Side-chain edits in a nanobody against a BLUF domain-containing protein

The target is a BLUF domain-containing protein from Cytophagia: MLYELIYRSTAKPGLTEQDLEDILKTARDFNQANNLTGCLLYHGGQFLQLLEGDFQILLDLYDRIKRDSRHREFLLLHMKETDQRVYTDWTMAFKSLDQNQLGKYSSVTEFTELVTNEKESSMSKELFQAISAALVSG

The starting nanobody, numbered sequentially rather than by an antibody scheme, is: EVQLVESGGGVVQPGGSLRLSCAASGFTISDYIMHWYRQAAGIERELIATILRDGNPFNVDSVKGRFTISRDNSENTMYLQMNSLRAEDTGLYYCARATGPGSRPAYWGQGTLVTVSS

Computed backbone of the complex, before any changes:
Amino acid sequence: MLYELIYRSTAKPGLTEQDLEDILKTARDFNQANNLTGCLLYHGGQFLQLLEGDFQILLDLYDRIKRDSRHREFLLLHMKETDQRVYTDWTMAFKSLDQNQLGKYSSVTEFTELVTNEKESSMSKELFQAISAALVSG
Amino acid sequence: EVQLVESGGGVVQPGGSLRLSCAASGFTISDYIMHWYRQAAGIERELIATILRDGNPFNVDSVKGRFTISRDNSENTMYLQMNSLRAEDTGLYYCARATGPGSRPAYWGQGTLVTVSS
Repeated sequence: MLYELIYRSTAKPGLTEQDLEDILKTARDFNQANNLTGCLLYHGGQFLQLLEGDFQILLDLYDRIKRDSRHREFLLLHMKETDQRVYTDWTMAFKSLDQNQLGKYSSVTEFTELVTNEKESSMSKELFQAISAALVSG
Repeated sequence: EVQLVESGGGVVQPGGSLRLSCAASGFTISDYIMHWYRQAAGIERELIATILRDGNPFNVDSVKGRFTISRDNSENTMYLQMNSLRAEDTGLYYCARATGPGSRPAYWGQGTLVTVSS
């Protein structure tokens, strides 16, 4: 069964570009090995991530992510069965967004606005869908 | 020695409820990701619920809203509360301890039978 998981977290103070590249390398290697796909967004010191794949593997990975010292203050926004991947060709897409760039995809101004409920889960999913459409077009 | 013992299965009418228990020994249940699986006749075991080490529960969508996985760390016991039972929920229910990403669990209970029939 194909599932999707969306969570947000706070990056550690002083996170560097090298730290981000290391995170992406690790995520891409793990995702390749486990048939996972997804997208990591960074905005205002916050991470927002979509992961897609097998239910058990997603939960094993999420449990590992929560122990990673490069970020903290985790909130699971969404975990649902889905018919198809949003990021089919991406072991881990990445975008670092300033406010203008985020505004092109969503009315959300800070990821900390997102909370665990059906309305906010839809907003996060719509954001990832909009970014995926832009990646395919261009 | 790692042991998992399920109990609480039985016969129930559609719409009824049951609470399954999984008593664990030989390890601390909160140190591991724990699962409930079910098996209908002639079908492979399917994962239906997971509880993470921090206690966060997750269900597959087919049982979401009806089943609740939980645990009591002081009793070293995991539970599955099953509400609004349907005929398709009939099967043998197993608890299992996770072994790692992409791996089938190596530690299983013997299973407890749930029969939903009128």

All structures and effects on binding here are computed, so they are plausible estimates rather than measurements.

The first variant changes R to Y at position 53, in the binder's CDR2 loop. The arginine forms a salt bridge with target D63 and lies against target R67, despite their shared positive charge. This binder is predicted to be far looser than the starting design, which remains the incumbent, the best design so far. No reliable bound arrangement emerges. Tyrosine removes the repulsion from R67 but also the charge pairing with D63, which probably matters more.

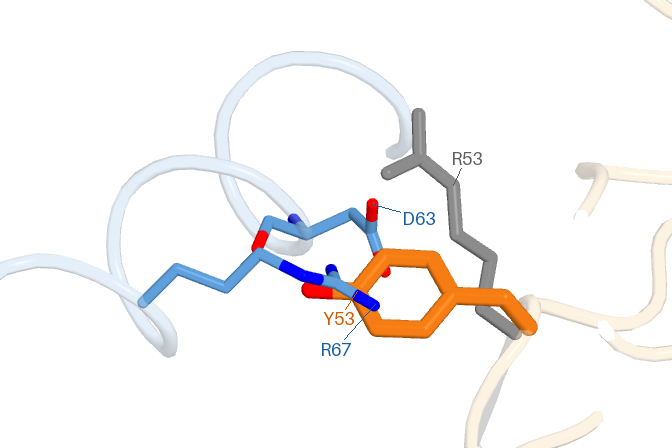
R to Y at position 53, overlaid on the earlier pose near target D63 and R67, with the old side chain gray, the new one orange and target residues blue. Throughout, dashed lines are the polar contacts of just the one model drawn; the text goes by what most predictions agree on, which may be fewer bonds.

The next edit is T to Y at position 50, also in CDR2, where threonine rests against target L59. The expected outcome for binding is a steep decline. The nanobody cannot be placed with confidence, perhaps because a large, rigid ring does not fit the space that threonine occupies.

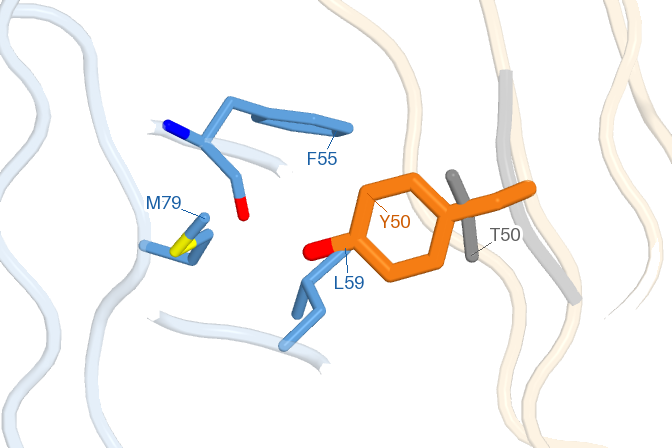
T to Y at position 50, overlaid on the earlier pose near target F55, L59 and M79.

In CDR1, a variant changes I to L at position 33, which touches D60 and D63 on a target helix. Its modelled association with the target is favored over the incumbent's, and L33 is carried forward. Leucine touches the same residues, and the new contacts appear nearby: binder L52 reaches target Y62, while binder R53 adds packing and a backbone hydrogen bond to target D63. The altered side-chain shape may let CDR2 settle closer to the helix.

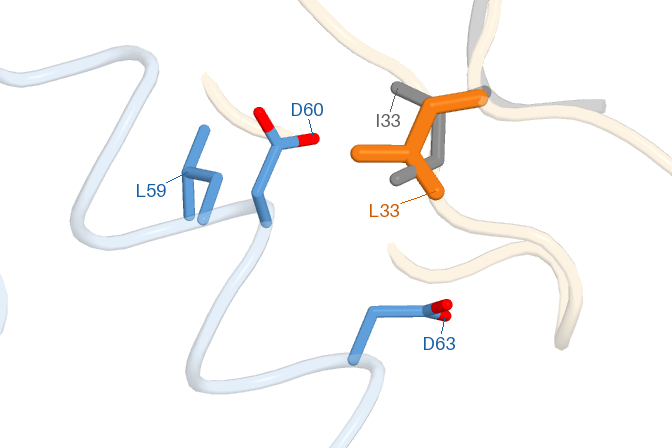
I to L at position 33, with target L59, D60 and D63.

Next comes L to N at position 52, where the CDR2 leucine sits against target L59, Y62 and D63. The edit badly hurts predicted binding, leaving no trustworthy structure of the complex. Asparagine is close to leucine in size, but its polar amide is probably a poor partner for the nonpolar surfaces of L59 and Y62.

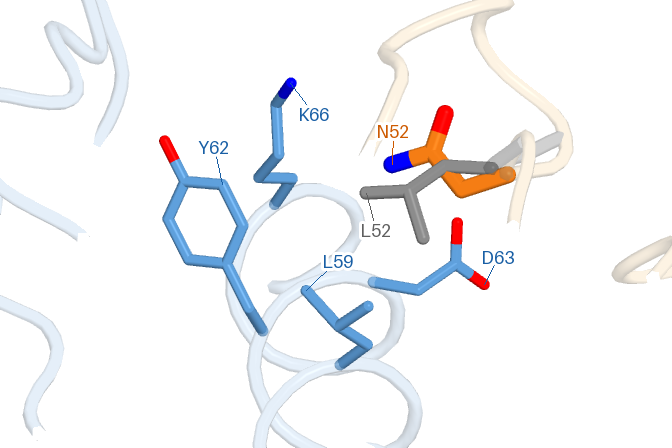
L to N at position 52, overlaid on the earlier pose near target L59, Y62, D63 and K66.

D to N at position 54 replaces a CDR2 aspartate that forms a salt bridge with target K66. Against the incumbent, computed binding is much weaker. The nanobody's placement becomes uncertain. Because asparagine keeps nearly the same shape, the missing negative charge is the likely cause.

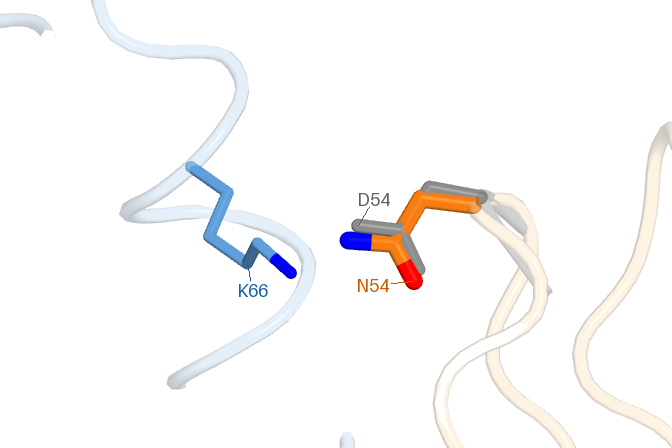
D to N at position 54, overlaid on the earlier pose near target K66.

The following variant pairs L to V at position 33 with T to I at position 50. The leucine touches target D60 and D63, and the threonine touches target L59. The binder is predicted to be tighter than the incumbent, and both edits are kept.

Binder I50 now spans target F55, Q56 and L59, while binder V33 retains only D63. Elsewhere, binder H35 gains a hydrogen bond to target D60, and binder P101 reaches target L61. Binder F58 loses touch with target Y62, and binder D61 loses its hydrogen bond to the backbone of target E81. Trading a hydroxyl for hydrocarbon beside F55 and L59 plausibly helps, but neither edit can be credited alone.

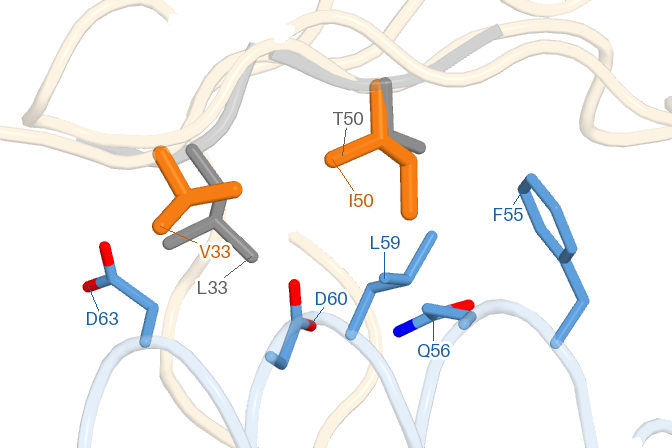
T to I at position 50 and L to V at position 33, with target F55, Q56, L59, D60 and D63.

D to N at position 54 is now made on this new incumbent, whose aspartate still pairs with target K66. The computed result is a large decline in binding, with no dependable placement on the target. The same result in a second background strengthens the case that the charge matters.

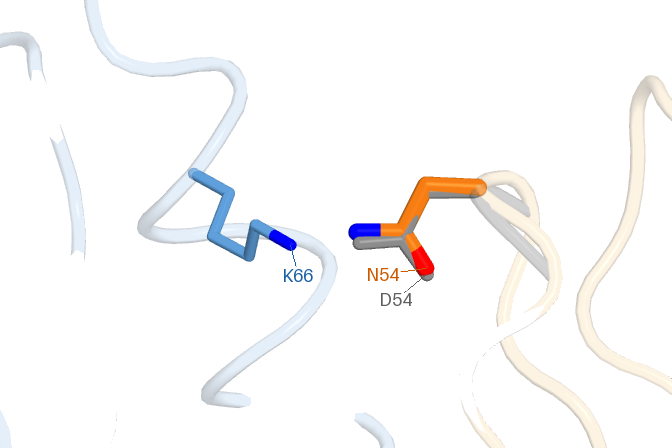
D to N at position 54, superimposed on the earlier pose beside target K66.

Another CDR2 edit changes F to Y at position 58, whose ring lies on target L59 and the strand residues L76 and M79. Predicted association is strongly disfavored relative to the incumbent, and the bound geometry is unresolved. Tyrosine adds only a hydroxyl, but this greasy patch may offer it neither room nor a hydrogen-bond partner.

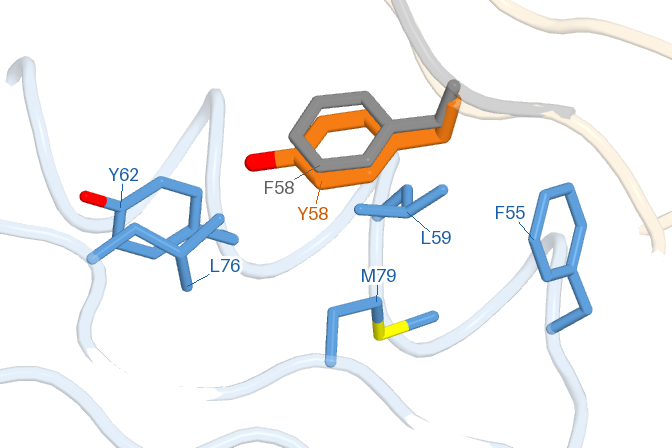
F to Y at position 58, overlaid on the earlier pose near target F55, L59, Y62, L76 and M79.

L to F at position 52 replaces the leucine that contacts target L59, Y62 and D63. This severely hurts modelled binding, and no convincing complex results. Together with the asparagine variant, it suggests that the site needs a suitable size and shape as well as a nonpolar side chain.

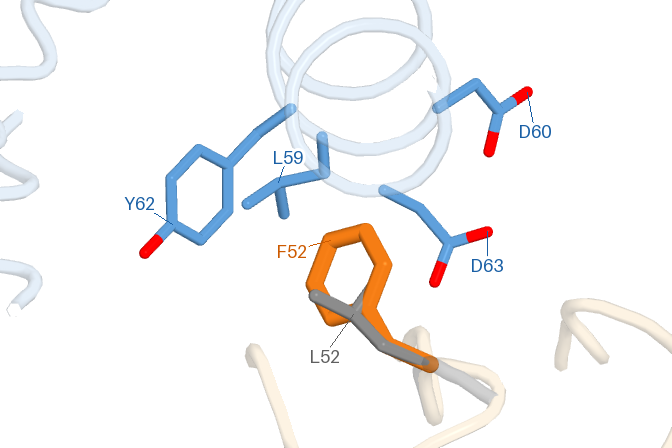
L to F at position 52, overlaid on the earlier pose near target L59, D60, Y62 and D63.

The next variant combines R to Q at position 53 with P to A at position 101. The arginine pairs with target D63 and leans on R67, while the CDR3 proline nestles among target F30, D60, L61 and R64. Compared with the incumbent, expected binding is far weaker. The structure is too uncertain to show new contacts. Glutamine cannot form the salt bridge and alanine lacks proline's rigid ring, so either edit or both could be responsible.

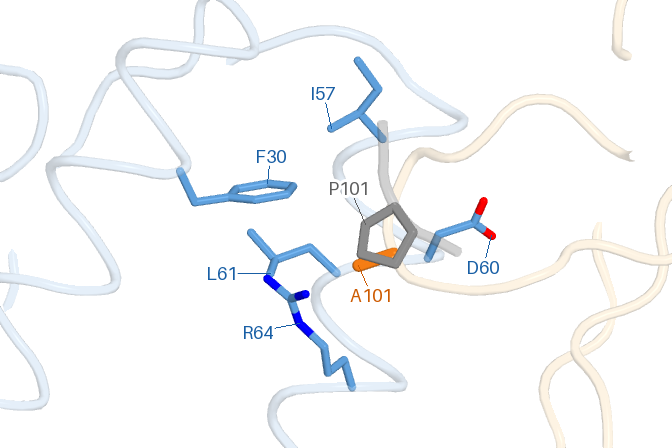
P to A at position 101, overlaid on the earlier pose near target F30, I57, D60, L61 and R64.

I to V at position 50 shortens the side chain that touches target F55, Q56 and L59. The binder is predicted to be on par with the incumbent, so I50 stays. Valine gives up Q56 but keeps F55 and L59, suggesting that the hydrophobic contacts are the ones that count here.

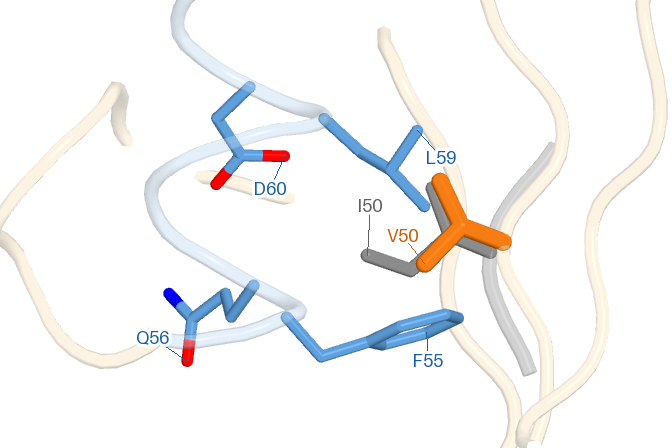
I to V at position 50, with target F55, Q56, L59 and D60.

Two CDR2 edits come together next: N to E at position 56 and N to M at position 59. The first asparagine has no consistent contact with the target, and the second only grazes target F55. The predicted outcome for binding is an improvement, and this variant becomes the incumbent.

Binder E56 forms a salt bridge with target K66, joining binder D54 at that lysine, while binder M59 still only brushes F55. The added charge pairing is the more visible explanation, though no variant separates it from the methionine's effect.

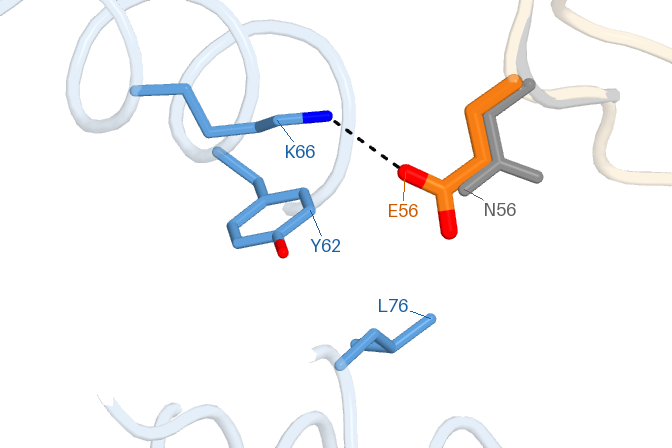
N to E at position 56, with target Y62, K66 and L76.

A variant then carries L to I at position 52 and P to S at position 101. The leucine meets target L59, Y62 and D63, and the proline meets target F30, D60, L61 and R64. Computed association is heavily disfavored relative to the incumbent.

The nanobody shifts on the target. Binder I52 loses L59, and binder S101 merely skims target N34, D60 and R64. Binder H35 loses its hydrogen bond to target D60, although binder F58 picks up target Y62. Poorer packing at both edited sites is a likely reason, but their shares cannot be told apart.

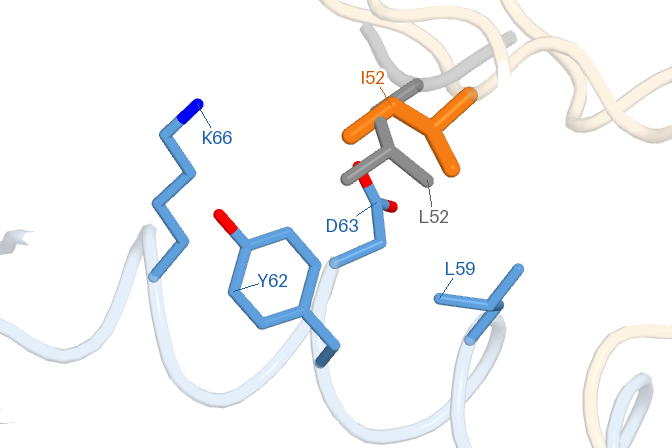
L to I at position 52, with target L59, Y62, D63 and K66.

F to L at position 58 is tried alongside G to D at position 102. The phenylalanine covers target L59, L76 and M79, and the CDR3 glycine lightly touches target F30, N34 and I57. The pair greatly hurts predicted binding, and the nanobody finds no well-defined position. Leucine may cover the hydrophobic patch less fully, or aspartate may crowd a charge against F30 and I57.

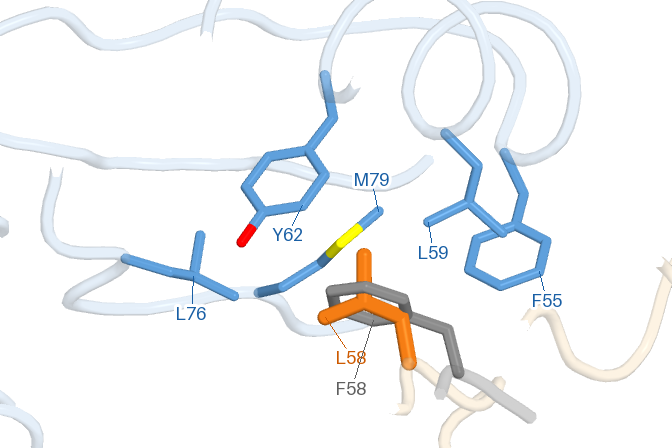
F to L at position 58, with target F55, L59, Y62, L76 and M79.

I to L at position 50 moves the branch point of the side chain lying on target F55, Q56 and L59. Against the incumbent, modelled binding is about equivalent, and isoleucine is retained. Like valine, leucine holds on to F55 and L59 without Q56. This site appears to accept several aliphatic shapes, although it did not accommodate tyrosine.

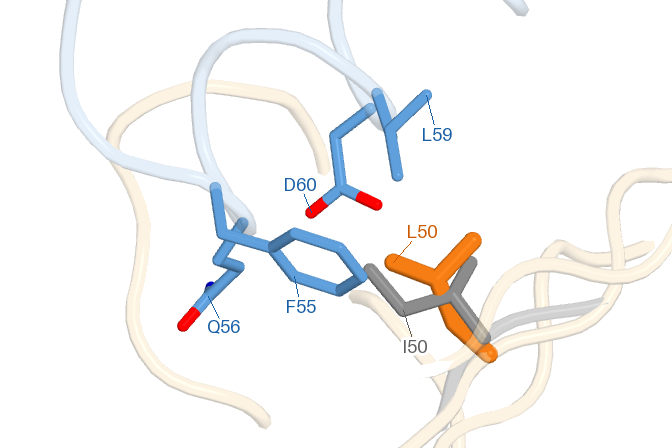
I to L at position 50, with target F55, Q56, L59 and D60.

L to F at position 52 returns, now in the binder carrying E56 and M59, where leucine still contacts target L59, Y62 and D63. This binder is expected to be far looser than the incumbent, and again it has no reliable bound structure. The added salt bridge nearby apparently cannot make up for an ill-fitting ring.

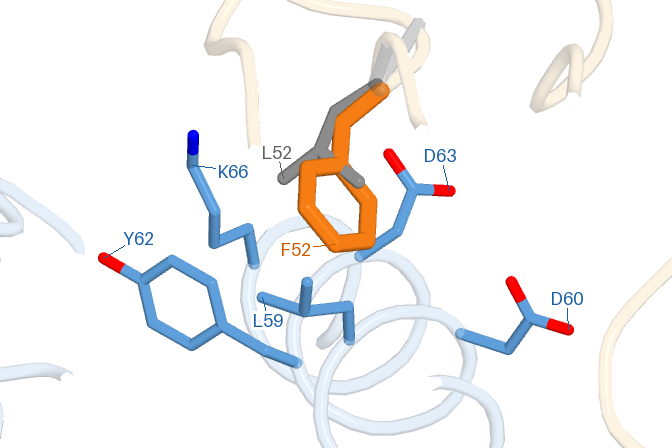
L to F at position 52, overlaid on the earlier pose near target L59, D60, Y62, D63 and K66.

Another variant joins M to Y at position 59 with P to T at position 105, in CDR3. The methionine only brushes target F55, and the proline only grazes target Q56. The computed outcome is a sharp decline in binding, with no credible placement on the target. Such slight contacts do not explain the loss, though tyrosine's bulk or a change in CDR3 shape might.

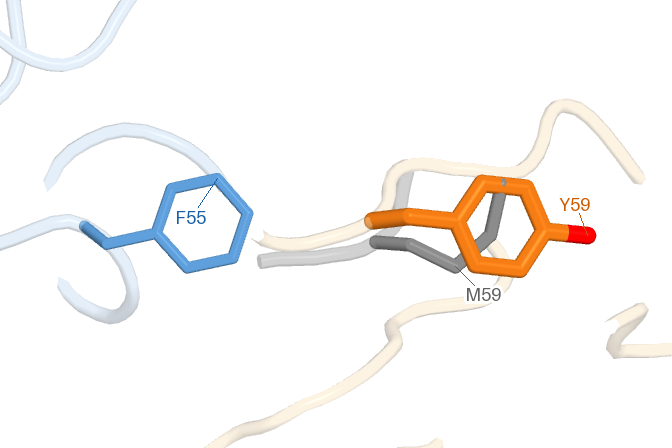
M to Y at position 59, with target F55.

The best design overall is therefore the binder with V33, I50, E56 and M59, which is predicted to bind far better than the start and has a confidently modelled interface. Its sequence is: EVQLVESGGGVVQPGGSLRLSCAASGFTISDYVMHWYRQAAGIERELIAIILRDGEPFMVDSVKGRFTISRDNSENTMYLQMNSLRAEDTGLYYCARATGPGSRPAYWGQGTLVTVSS

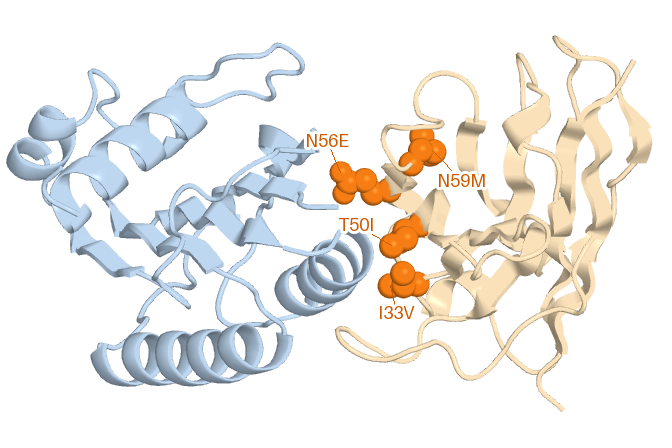
The whole final complex, with the target pale blue, the binder pale orange and the side chains that differ from the start as orange spheres.

Against this target, the predictions favor closely fitted nonpolar side chains over target F55, L59, Y62, L76 and M79. On the binder, that means isoleucine, valine or leucine at position 50, leucine at 52 and phenylalanine at 58. They also favor complementary charges beside that patch: arginine at 53 for target D63, and aspartate at 54, probably helped by glutamate at 56, for target K66. The best design also has a small aliphatic residue at 33 against target D63, and proline at 101 against target F30 and its neighbors. Binder H35 hydrogen-bonds to target D60, as binder Y37 and the backbone of S103 do to target Q56, though no edit tests these positions.

The predictions argue against tyrosine at binder position 50 or 58, asparagine or phenylalanine at 52, and removing the charge at 53 or 54. Replacing binder P101, G102 or P105 also looks risky, although each of those CDR3 edits comes paired with another that may share the blame.